# Designing a minibinder against an anti-sigma factor antagonist

The target is an anti-sigma factor antagonist from Nocardiopsis, possibly one domain of the full protein.

Target sequence: MPDLTIASALHQSGLVLILDGEIDMATEAHFQDATTGALTTQPFGRVVLDCTDLRFIDSSGLRVLIRAHKFAKEQRALLVIAAAPPRVLQTLRITSLDTRIPVFGSVSQALAAPQTA

Starting binder, 73 residues: SFFNAFLKRNPRMIAALFEELRDLSEEELEEEEEASEAERERLRKKLRKKFKELYDLQAEEYLERMKERERRQ

Structure prediction before any mutation:
């Protein structure tokens, strides 16, 4: 069965999408809908991907991240990644997405980061 | 087996990712206005190396996911 649960929590300094499970071909549409929806509601805002419980992301999920990054720029919004486990972080580093999307060690750090244009 | 299906299907999925990464990287180079053919070739070589690196990592992770599923059954 596909295994991805996405919850959202609205904070004063941004919207947190809490990712629990695996992002692959079976779940990438769910991930894309959630990121697009969050960014649509956050023009000039902040969307934090909480990856604490994200166990896996494959190439289909990484393509969603590329699209979300581009859409965030169109929205003048800040899209960031927080608390990525080592394997997810390694994948972001191999693809150099970590140089395009800010990555923080914790959700608290991501919510506190300055929003530079 | 699942691993053999991974090997056949995932090169195409990873290739699609790297086409998008290449397009994004080339856009960044064009913004510099001085991108040479040598710079574009270095980018292509870098991306080919990253392709193999990602493929190996994802094959490893796929095997671990299959082992985890077997332990739970």
């Amino acid at each position: 069965m596909p295994d991805l649960t996405i919850a959202s929590a609205l904070h004063q300094s941004g919207l947190v999408l809490i990712l629990d499970g695996e992002i692959d071909m079976a779940t990438e549409a769910h991930f894309q809908d959630a990121t697009t929806g969050a960014l649509t509601t956050q023009p000039f805002g902040r969307v934090v991907l909480d990856c604490t419980d994200l166990r896996f992301i494959d190439s289909s999920g990484l393509r969603v991240l590329i699209r979300a990054h581009k859409f965030a720029k169109e929205q003048r919004a800040l899209l960031v990644i927080a608390a990525a486990p080592p394997r997810v972080l390694q994948t972001l580093r191999i693809t150099s997405l970590d140089t395009r999307i800010p990555v923080f060690g914790s959700v608290s750090q991501a919510l506190a980061a300055p929003q530079t244009a | 087996s699942f691993f053999n299906a991974f090997l056949k299907r995932n090169p195409r999925m990873i290739a699609a990712l790297f086409e998008e990464l290449r397009d994004l990287s080339e856009e960044e180079l064009e913004e510099e206005e001085e991108a040479s053919e040598a710079e574009r070739e270095r980018l292509r070589k870098k991306l080919r190396k990253k392709f193999k690196e990602l493929y190996d990592l994802q094959a490893e992770e796929y095997l671990e996911r299959m082992k985890e599923r077997e332990r739970r059954q």

Every structure and binding effect described here is the output of a computation; none has been measured in a laboratory.

## 1. First design

The starting binder is the first reference. Its modelled placement on the target is unsettled, so its residues cannot be assigned contacts. This design carries four mutations: Ala16Gln and Leu21Met on helix 2, and Leu57His and Arg65Val on helix 3. Together they make positions 16 and 57 more polar and remove a positive charge at 65.

The design is predicted to weaken binding, and the reference stays. Its placement is just as unsettled, so the contacts cannot say which mutation matters.

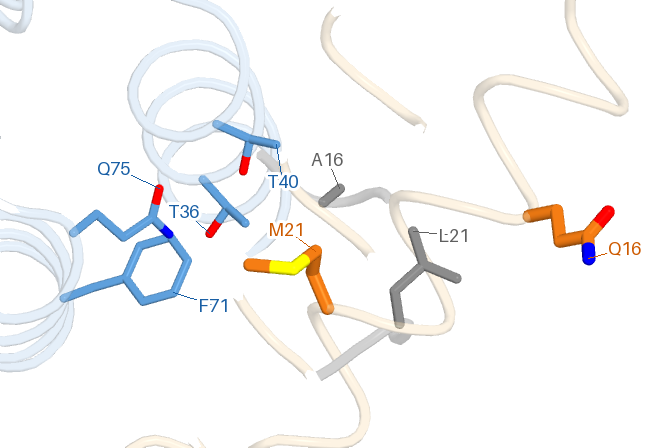
Leu21Met and Ala16Gln, with the old side chains in gray, the new ones in orange and target residues Thr36, Thr40, Phe71 and Gln75 in blue; the old binder is laid onto the new pose. In every panel, a dashed line is a polar contact in that particular model; the description keeps to bonds found in a majority of the models.

## 2. Second design

From the same reference, Glu20Lys on helix 2 reverses a charge. On helix 3, Leu54Ile changes only the shape of a greasy side chain, Gln58Glu adds a negative charge, and Glu64Phe swaps a charge for an aromatic ring. None of the old residues has a reliable contact.

Binding is again predicted to weaken, and the mutations are dropped. No dependable contacts appear, so the cause stays open.

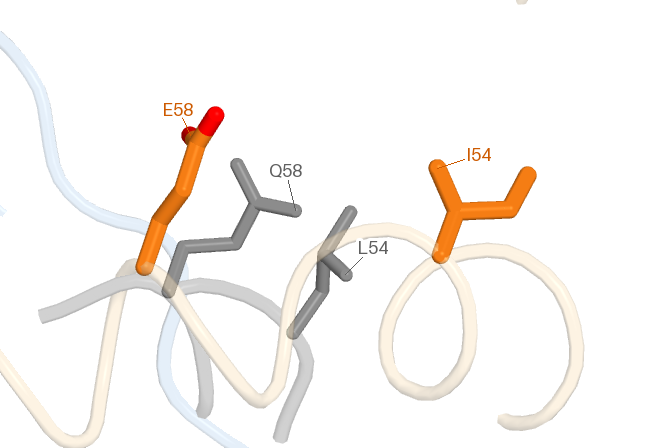
Gln58Glu and Leu54Ile, with the old binder laid onto the new pose and no target residue close enough to be drawn.

## 3. Third design

Arg9Phe on helix 1 trades a positive charge for an aromatic ring, while Leu17Glu on helix 2 trades a greasy side chain for an acidic one. The old contacts are still undefined.

This pair is predicted to destabilize the complex, so the reference is kept. With no settled placement before or after, the model offers no explanation.

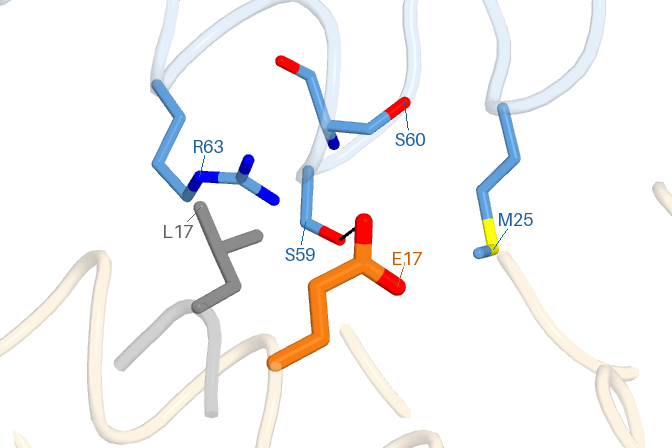
Leu17Glu near target residues Met25, Ser59, Ser60 and Arg63, with the old binder laid onto the new pose.

## 4. Fourth design

Glu28Asp on helix 2 shortens an acid. On helix 3, Lys50Leu removes a positive charge, Leu57Phe enlarges a greasy side chain, and Glu64Arg reverses a charge. As before, the reference gives no contacts to compare.

Binding is predicted to stay about the same, and none of the four is carried forward. The placement remains uncertain, so gains and losses that cancel cannot be told from mutations that do nothing.

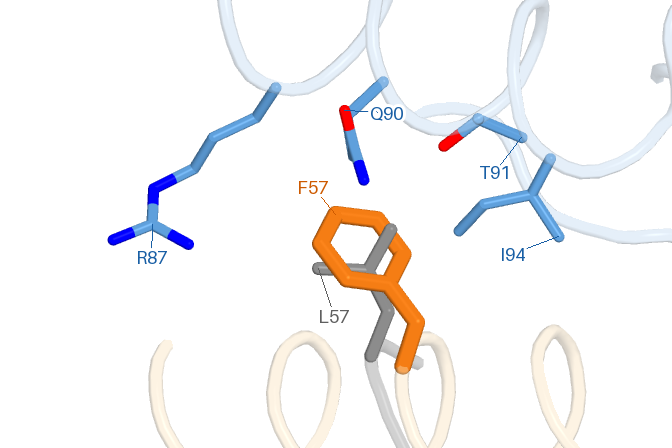
Leu57Phe near target residues Arg87, Gln90, Thr91 and Ile94.

## 5. Fifth design

Two neighbours on helix 2 change: Ala16Val adds bulk, and Leu17Ile keeps a greasy side chain of similar size but different shape. Neither old residue has a defined partner.

No real change in binding is predicted, and the reference stands. The swaps are chemically mild, which may be why little happens, though no contacts are available to confirm it.

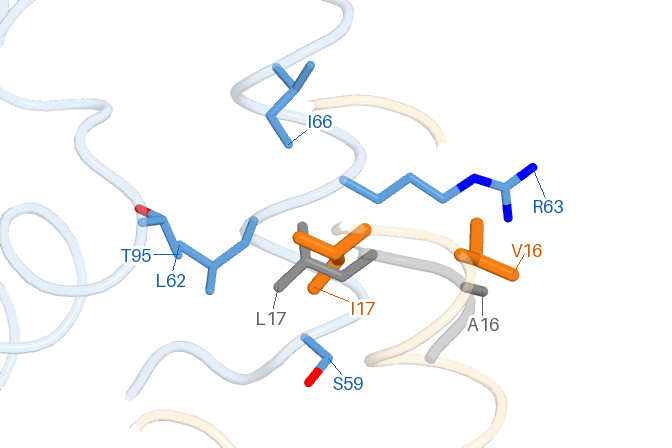
Leu17Ile and Ala16Val near target residues Ser59, Leu62, Arg63, Ile66 and Thr95.

## 6. Sixth design

Leu24Phe on helix 2 and Leu54Phe on helix 3 each replace a greasy chain with an aromatic ring. The reference still shows no dependable contact at either position.

The complex is predicted to be neither stabilized nor destabilized to any real degree, so both mutations are left behind. The larger rings do not settle the placement.

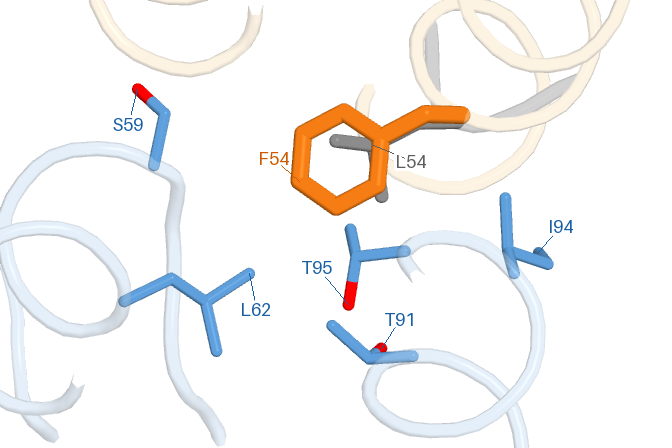
Leu54Phe near target residues Ser59, Leu62, Thr91, Ile94 and Thr95.

## 7. Seventh design

Ser25Leu puts a greasy side chain on helix 2, and Glu61Gln removes a negative charge on helix 3. Neither old residue has a contact that can be trusted.

The pair is predicted to strengthen binding and becomes the new reference, now with a well-defined placement. Leu25 lies against target Arg100. Gln61 touches Phe56 and Arg87, and its side chain hydrogen-bonds to the backbone of Arg87. These contacts may help fix the placement, but the two mutations are not separated.

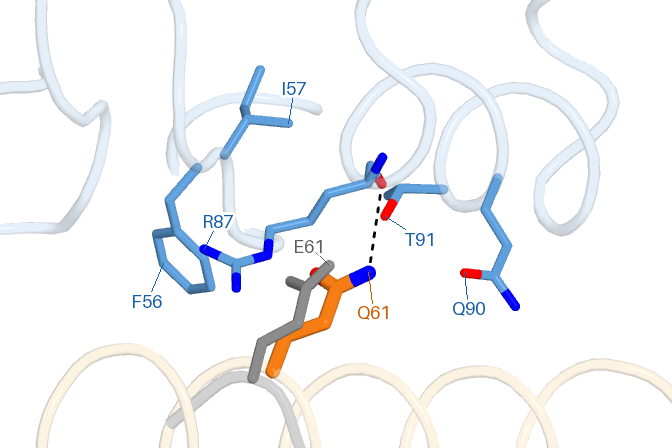
Glu61Gln near target residues Phe56, Ile57, Arg87, Gln90 and Thr91.

## 8. Eighth design

Four mutations join the reference. Met13Gln, in a loop, replaces a residue touching target Met25 and Ser60. On helix 2, Leu21Tyr alters a contact with Ile66, Thr95 and Leu97, Leu24Phe one with Ile66, His69 and Lys70, and Glu32Lys removes a salt bridge to Arg100.

This design is predicted to stabilize the complex, and all four are kept. Tyr21 holds its old contacts and adds a side-chain hydrogen bond to the backbone of Thr95; Phe24 also reaches Arg100. Gln13 keeps only Met25, and Lys32 touches nothing lasting. Elsewhere, Glu27 gains a salt bridge to Lys70, while Leu25 leaves Arg100 and Glu28 loses its links to His69 and Lys73. A likely contributor is tyrosine's hydroxyl, which adds a polar link to a greasy contact.

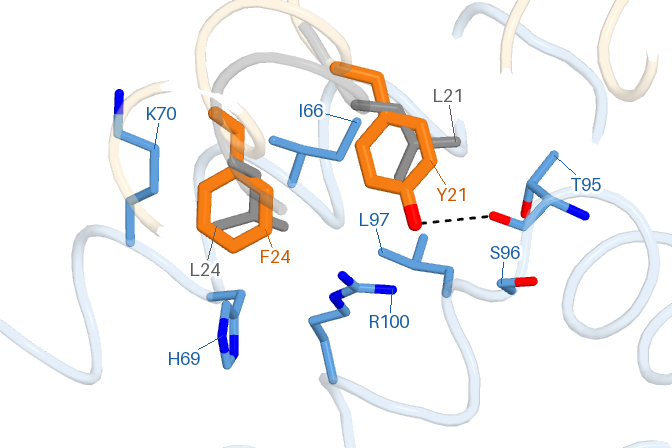
Leu21Tyr and Leu24Phe near target residues Ile66, His69, Lys70, Thr95, Ser96, Leu97 and Arg100.

## 9. Ninth design

Glu33Gly changes a loop residue without a lasting target contact. Gln58Glu, on helix 3, replaces a side chain that touches target Asp58 and hydrogen-bonds to the backbone of Ile57.

Stronger binding is predicted, and both mutations enter the reference. Binder Glu58 sits near target Asp58, a clash of like charges, but hydrogen-bonds to both the side chain and backbone of Ser59. Tyr62 gains contact with Asp58, while Leu54 loses Ile94 and Gln61 loses Phe56. The links to Ser59 perhaps outweigh the repulsion; Gly33 still makes no contact that could explain a benefit.

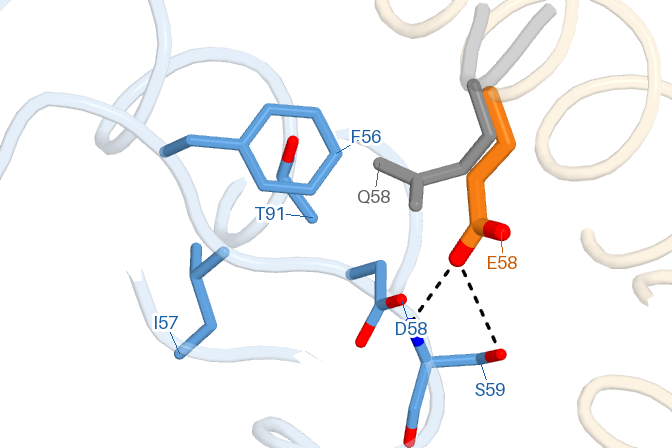
Gln58Glu near target residues Phe56, Ile57, Asp58, Ser59 and Thr91.

## 10. Tenth design

On helix 2, Ile14Val trims a side chain grazing Ser59, Glu20Phe replaces an acid paired with target Arg63 and Arg67, and Tyr21Phe removes the hydroxyl that bonds to Thr95. On helix 3, Arg69Tyr replaces the partner of target Glu22.

Binding is predicted to weaken sharply, and the reference is unchanged. The model no longer finds a dependable placement. Losing charges at both 20 and 69 is a plausible cause, although the four effects cannot be divided.

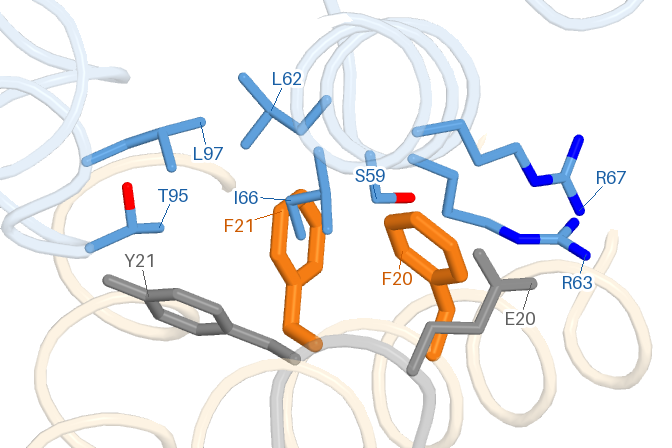
Glu20Phe and Tyr21Phe near target residues Ser59, Leu62, Arg63, Ile66, Arg67, Thr95 and Leu97, with the variant laid onto the earlier design's pose.

## 11. Eleventh design

Gln13Lys changes the loop residue touching Met25, and Glu28Asp shortens the helix 2 acid paired with Arg100. On helix 3, Arg65Trp and Arg69Trp replace two residues that form salt bridges with Glu22; Arg65 also pairs with Asp24 and touches Phe56.

The complex is predicted to be strongly destabilized, and nothing is carried forward. Asp28 keeps its salt bridge, but Lys13 and both tryptophans lack lasting contacts. Glu58 and Tyr62 also lose contacts with Ser59 and Asp58, and Lys32 comes near Arg100, of like charge. Probably the uncharged tryptophans cannot replace the arginines' pairing with target acids.

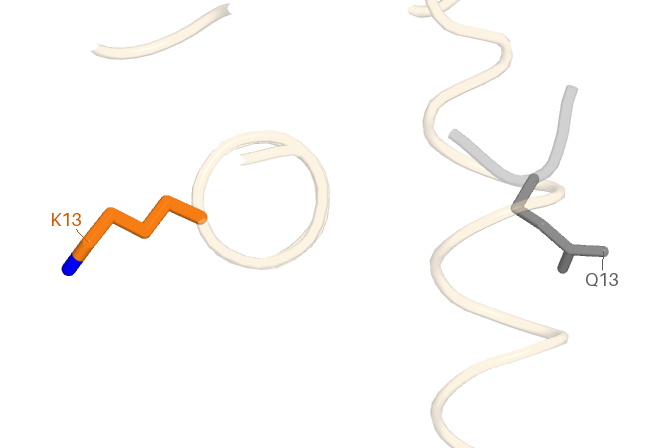
Gln13Lys, with the old binder laid onto the new pose and no target residue close enough to be drawn.

## 12. Twelfth design

Glu20Asp shortens the acid facing Arg63 and Arg67. Phe24Tyr adds a hydroxyl to a ring lying against Ile66, His69, Lys70 and Arg100. Glu28Lys reverses the charge opposite Arg100, and Arg65Phe removes the charge facing Glu22 and Asp24.

A large loss of binding is predicted, and the reference remains. No reliable placement survives. Like charges at binder Lys28 and target Arg100 may contribute, but any of the four could be involved.

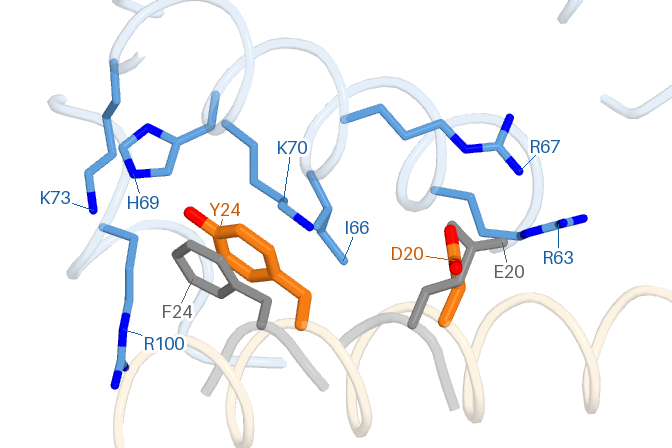
Phe24Tyr and Glu20Asp near target residues Arg63, Ile66, Arg67, His69, Lys70, Lys73 and Arg100, with the variant laid onto the earlier design's pose.

## 13. Thirteenth design

Glu20Leu replaces the acid that pairs with target Arg63 and Arg67. On helix 3, Lys50Tyr replaces a residue hydrogen-bonded to Ser96.

This pair is predicted to weaken binding greatly and is set aside. Leu20 touches Arg63, Ile66 and Arg67 but has no salt bridge. Tyr50 keeps the hydrogen bond and adds contact with Thr95 and Ser96. Gln13 gains a hydrogen bond to Ser60 and Leu54 a contact with Leu62, while Tyr62 loses Phe56 and Asp58. The missing acid is the likelier problem, since Tyr50 keeps its link, but this is not proven.

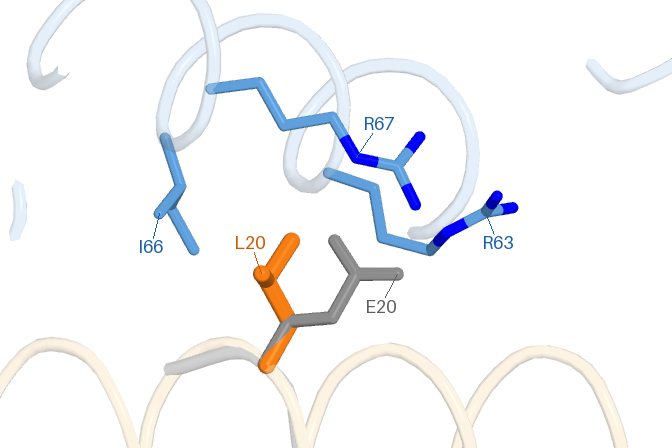
Glu20Leu near target residues Arg63, Ile66 and Arg67.

## 14. Fourteenth design

Gln13Leu makes the loop residue at Met25 greasy. Leu17Val shortens a helix 2 side chain touching Ser59, Leu62 and Arg63. On helix 3, Glu64Ala trims a residue grazing Arg87, and Arg69Asn removes the charge paired with Glu22.

The design is predicted to destabilize the complex, so the reference is retained. Leu13 adds Ser60, Val17 loses Leu62, Ala64 still grazes Arg87, and Asn69 has no lasting contact. Lys50 gains Thr95 and Leu54 gains Leu62, but Ala16 leaves Arg63 and Glu20 loses its salt bridge there. Neutral Asn69 cannot match arginine's charge, one probable cost among several.

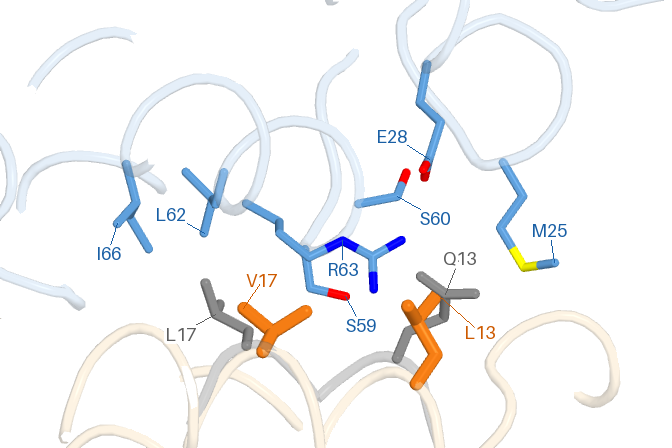
Gln13Leu and Leu17Val near target residues Met25, Glu28, Ser59, Ser60, Leu62, Arg63 and Ile66.

## 15. Fifteenth design

Gln13His alters the contact with Met25. On helix 2, Leu17Trp enlarges the residue against Ser59, Leu62 and Arg63, and Glu27Trp replaces the salt-bridge partner of Lys70. Leu57Phe, on helix 3, changes a contact with Gln90, Thr91 and Ile94.

Weaker binding is predicted, and all four are discarded. His13 and Phe57 keep the old contacts, Trp17 adds Thr95, and Trp27 touches Lys70 without a salt bridge. Other residues shift: Glu20 and Glu28 gain contact with Arg67 and Arg100, and Lys50 bonds to the backbone of Ile94, but Ala16 loses Arg63, Tyr21 loses Leu97 and Gln61 loses its bond to Arg87. The lost charge at 27 may outweigh the extra aromatic surface.

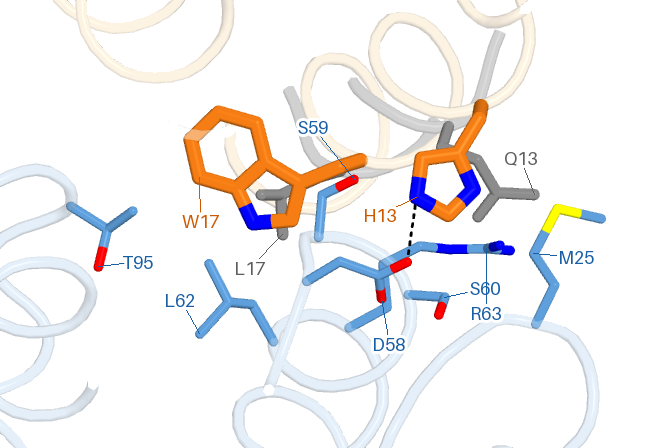
Leu17Trp and Gln13His near target residues Met25, Asp58, Ser59, Ser60, Leu62, Arg63 and Thr95.

## 16. Sixteenth design

Gln13Lys changes the residue at Met25. On helix 3, Leu54Ile reshapes a contact with Thr95, Gln61Glu replaces a side chain touching Arg87 and bonded to its backbone and to Thr91, and Arg65Lys replaces the partner of Glu22 and Asp24, which also touches Phe56.

Binding is predicted to fall sharply, and the reference does not move. Lys13 keeps Met25 and gains a salt bridge to target Asp58. Ile54 adds Ile94. Glu61 touches Phe56 and forms a salt bridge with Arg87, but loses both hydrogen bonds. Lys65 keeps only Glu22. Leu57 also loses Ile94, and Tyr62 loses Phe56 and its hydrogen bond to Asp58. New salt bridges evidently do not ensure a gain; the reduced contacts of Lys65 may be part of the cost.

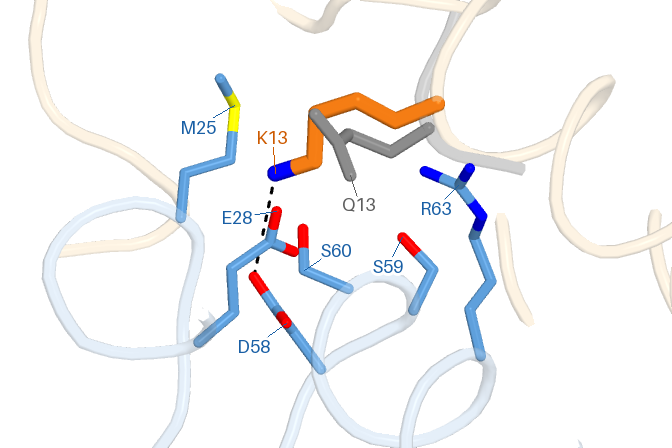
Gln13Lys near target residues Met25, Glu28, Asp58, Ser59, Ser60 and Arg63.

## 17. Seventeenth design

On helix 2, Leu17Lys puts a charge where leucine meets Ser59, Leu62 and Arg63, Phe24Leu shrinks the ring against Ile66, His69, Lys70 and Arg100, and Glu31Leu removes an acid grazing Lys73. Leu57Phe returns on helix 3, at Gln90, Thr91 and Ile94.

The complex is predicted to be greatly destabilized, and the mutations go no further. The placement becomes unreliable. Lys17 would bring a positive charge close to target Arg63, a plausible cause, but the group does not isolate it.

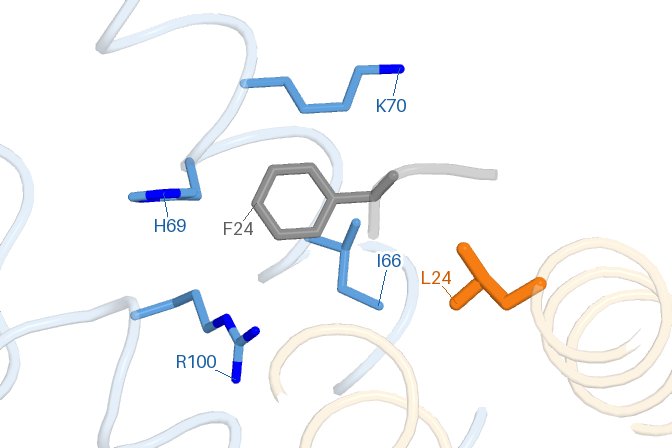
Phe24Leu near target residues Ile66, His69, Lys70 and Arg100, with the variant laid onto the earlier design's pose.

## 18. Eighteenth design

Both mutations are on helix 3. Glu58Tyr replaces the acid near target Asp58 that hydrogen-bonds to Ser59, and Glu68Asp shortens the acid paired with Arg87.

This design is predicted to weaken binding, leaving the reference in place. Tyr58 touches Phe56, Ile57, Asp58, Ser59 and Thr91, and its side chain bonds to the backbone of Ile57 and Ser59. Asp68 keeps its salt bridge. Glu20 gains Arg67 and Gln61 gains Phe56, but Gln61 loses its bond to Thr91, Tyr62 loses Phe56 and its bond to Asp58, and binder Arg72 nears target Arg55. Tyr58's wider contact may come at the expense of its neighbours.

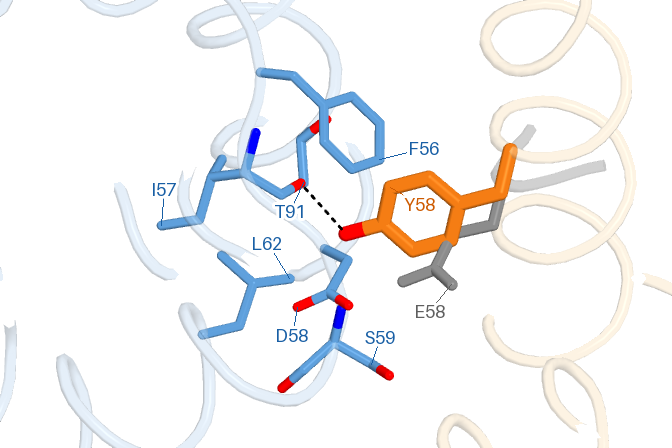
Glu58Tyr near target residues Phe56, Ile57, Asp58, Ser59, Leu62 and Thr91.

## 19. Nineteenth design

Ala16Pro changes a helix 2 residue touching Arg63. On helix 3, Leu43Met alters a residue without a lasting contact, Glu53Lys reverses a charge beside Ile94, and Leu57Phe enlarges the side chain at Gln90, Thr91 and Ile94.

The design is predicted to strengthen binding, and all four mutations join the reference. Pro16 still touches Arg63, Met43 remains without a contact, and Lys53 only grazes Ile94. Phe57 keeps its partners and adds Arg87. Lys50 gains Thr95 and Ser96, and Leu54 gains Leu62, while Glu58 loses some contact with Ser59 and Gln61 its bond to the backbone of Arg87. Phe57's broader contact is a reasonable contributor, but not an isolated one.

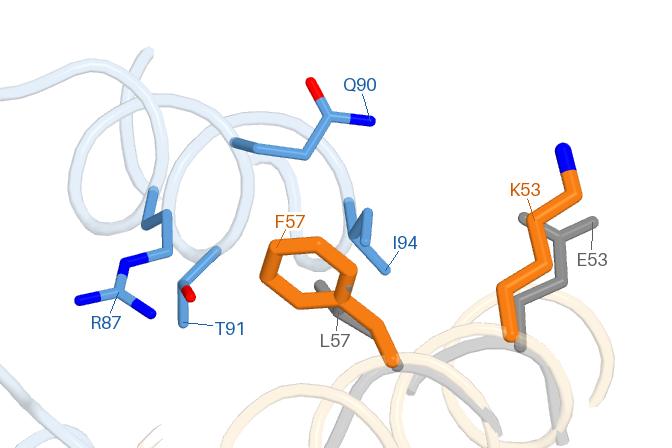
Leu57Phe and Glu53Lys near target residues Arg87, Gln90, Thr91 and Ile94.

## The best design

The nineteenth design is the best overall, and its predicted binding is far stronger than that of the starting binder. It combines the mutations of designs 7, 8, 9 and 19.

Final binder: SFFNAFLKRNPRQIAPLFEEYRDFLEEELEEKGEASEAERERMRKKLRKKFKKLYDFEAEQYLERMKERERRQ

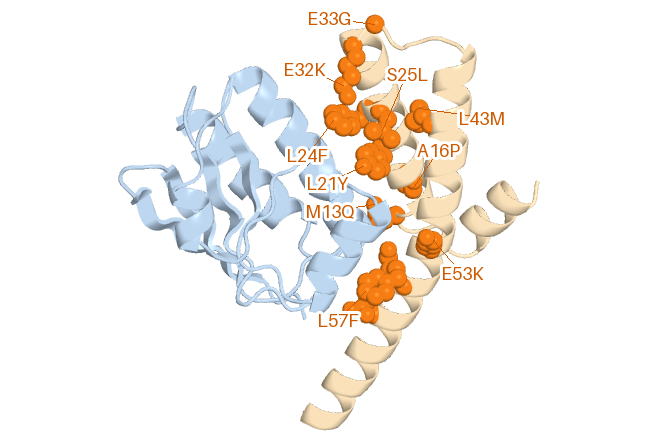
The whole final complex, with the target in pale blue, the binder in pale orange and the side chains that differ from the start as orange spheres.

## What this target wants from a binder

The predictions favor acids on helix 2 facing the target's basic patch: Glu20 toward Arg63 and Arg67, Glu27 toward Lys70, Glu28 toward Arg100 and Glu31 toward Lys73. Position 20 looks the most demanding, as every replacement there falls in a losing design, even the shorter aspartate. Each came with other mutations, so the evidence is suggestive.

Between these charges, the interface favors greasy or aromatic side chains. Leu17 meets Leu62, Tyr21 and Phe24 cover Ile66, and Tyr21 also bonds to the backbone of Thr95. On helix 3, Leu54 and Phe57 cover Leu62, Thr91, Ile94 and Thr95. Phe57 appears in losing designs as well as the best one, so it helps at most in the right company.

At the other end of helix 3, arginines at 65 and 69 suit target Glu22 and Asp24, while Glu68 suits Arg87. Glu58 can work beside target Asp58 when it bonds to Ser59, and Tyr62 adds a bond to Asp58.

The predictions advise against positive charges at 17, 20 or 28, and against uncharged replacements for Arg65 and Arg69. They also caution against counting contacts alone: larger side chains at 17 and 58 touch more of the target, yet appear in weaker designs. Since most mutations were tried in groups, these remain preferences to test one at a time.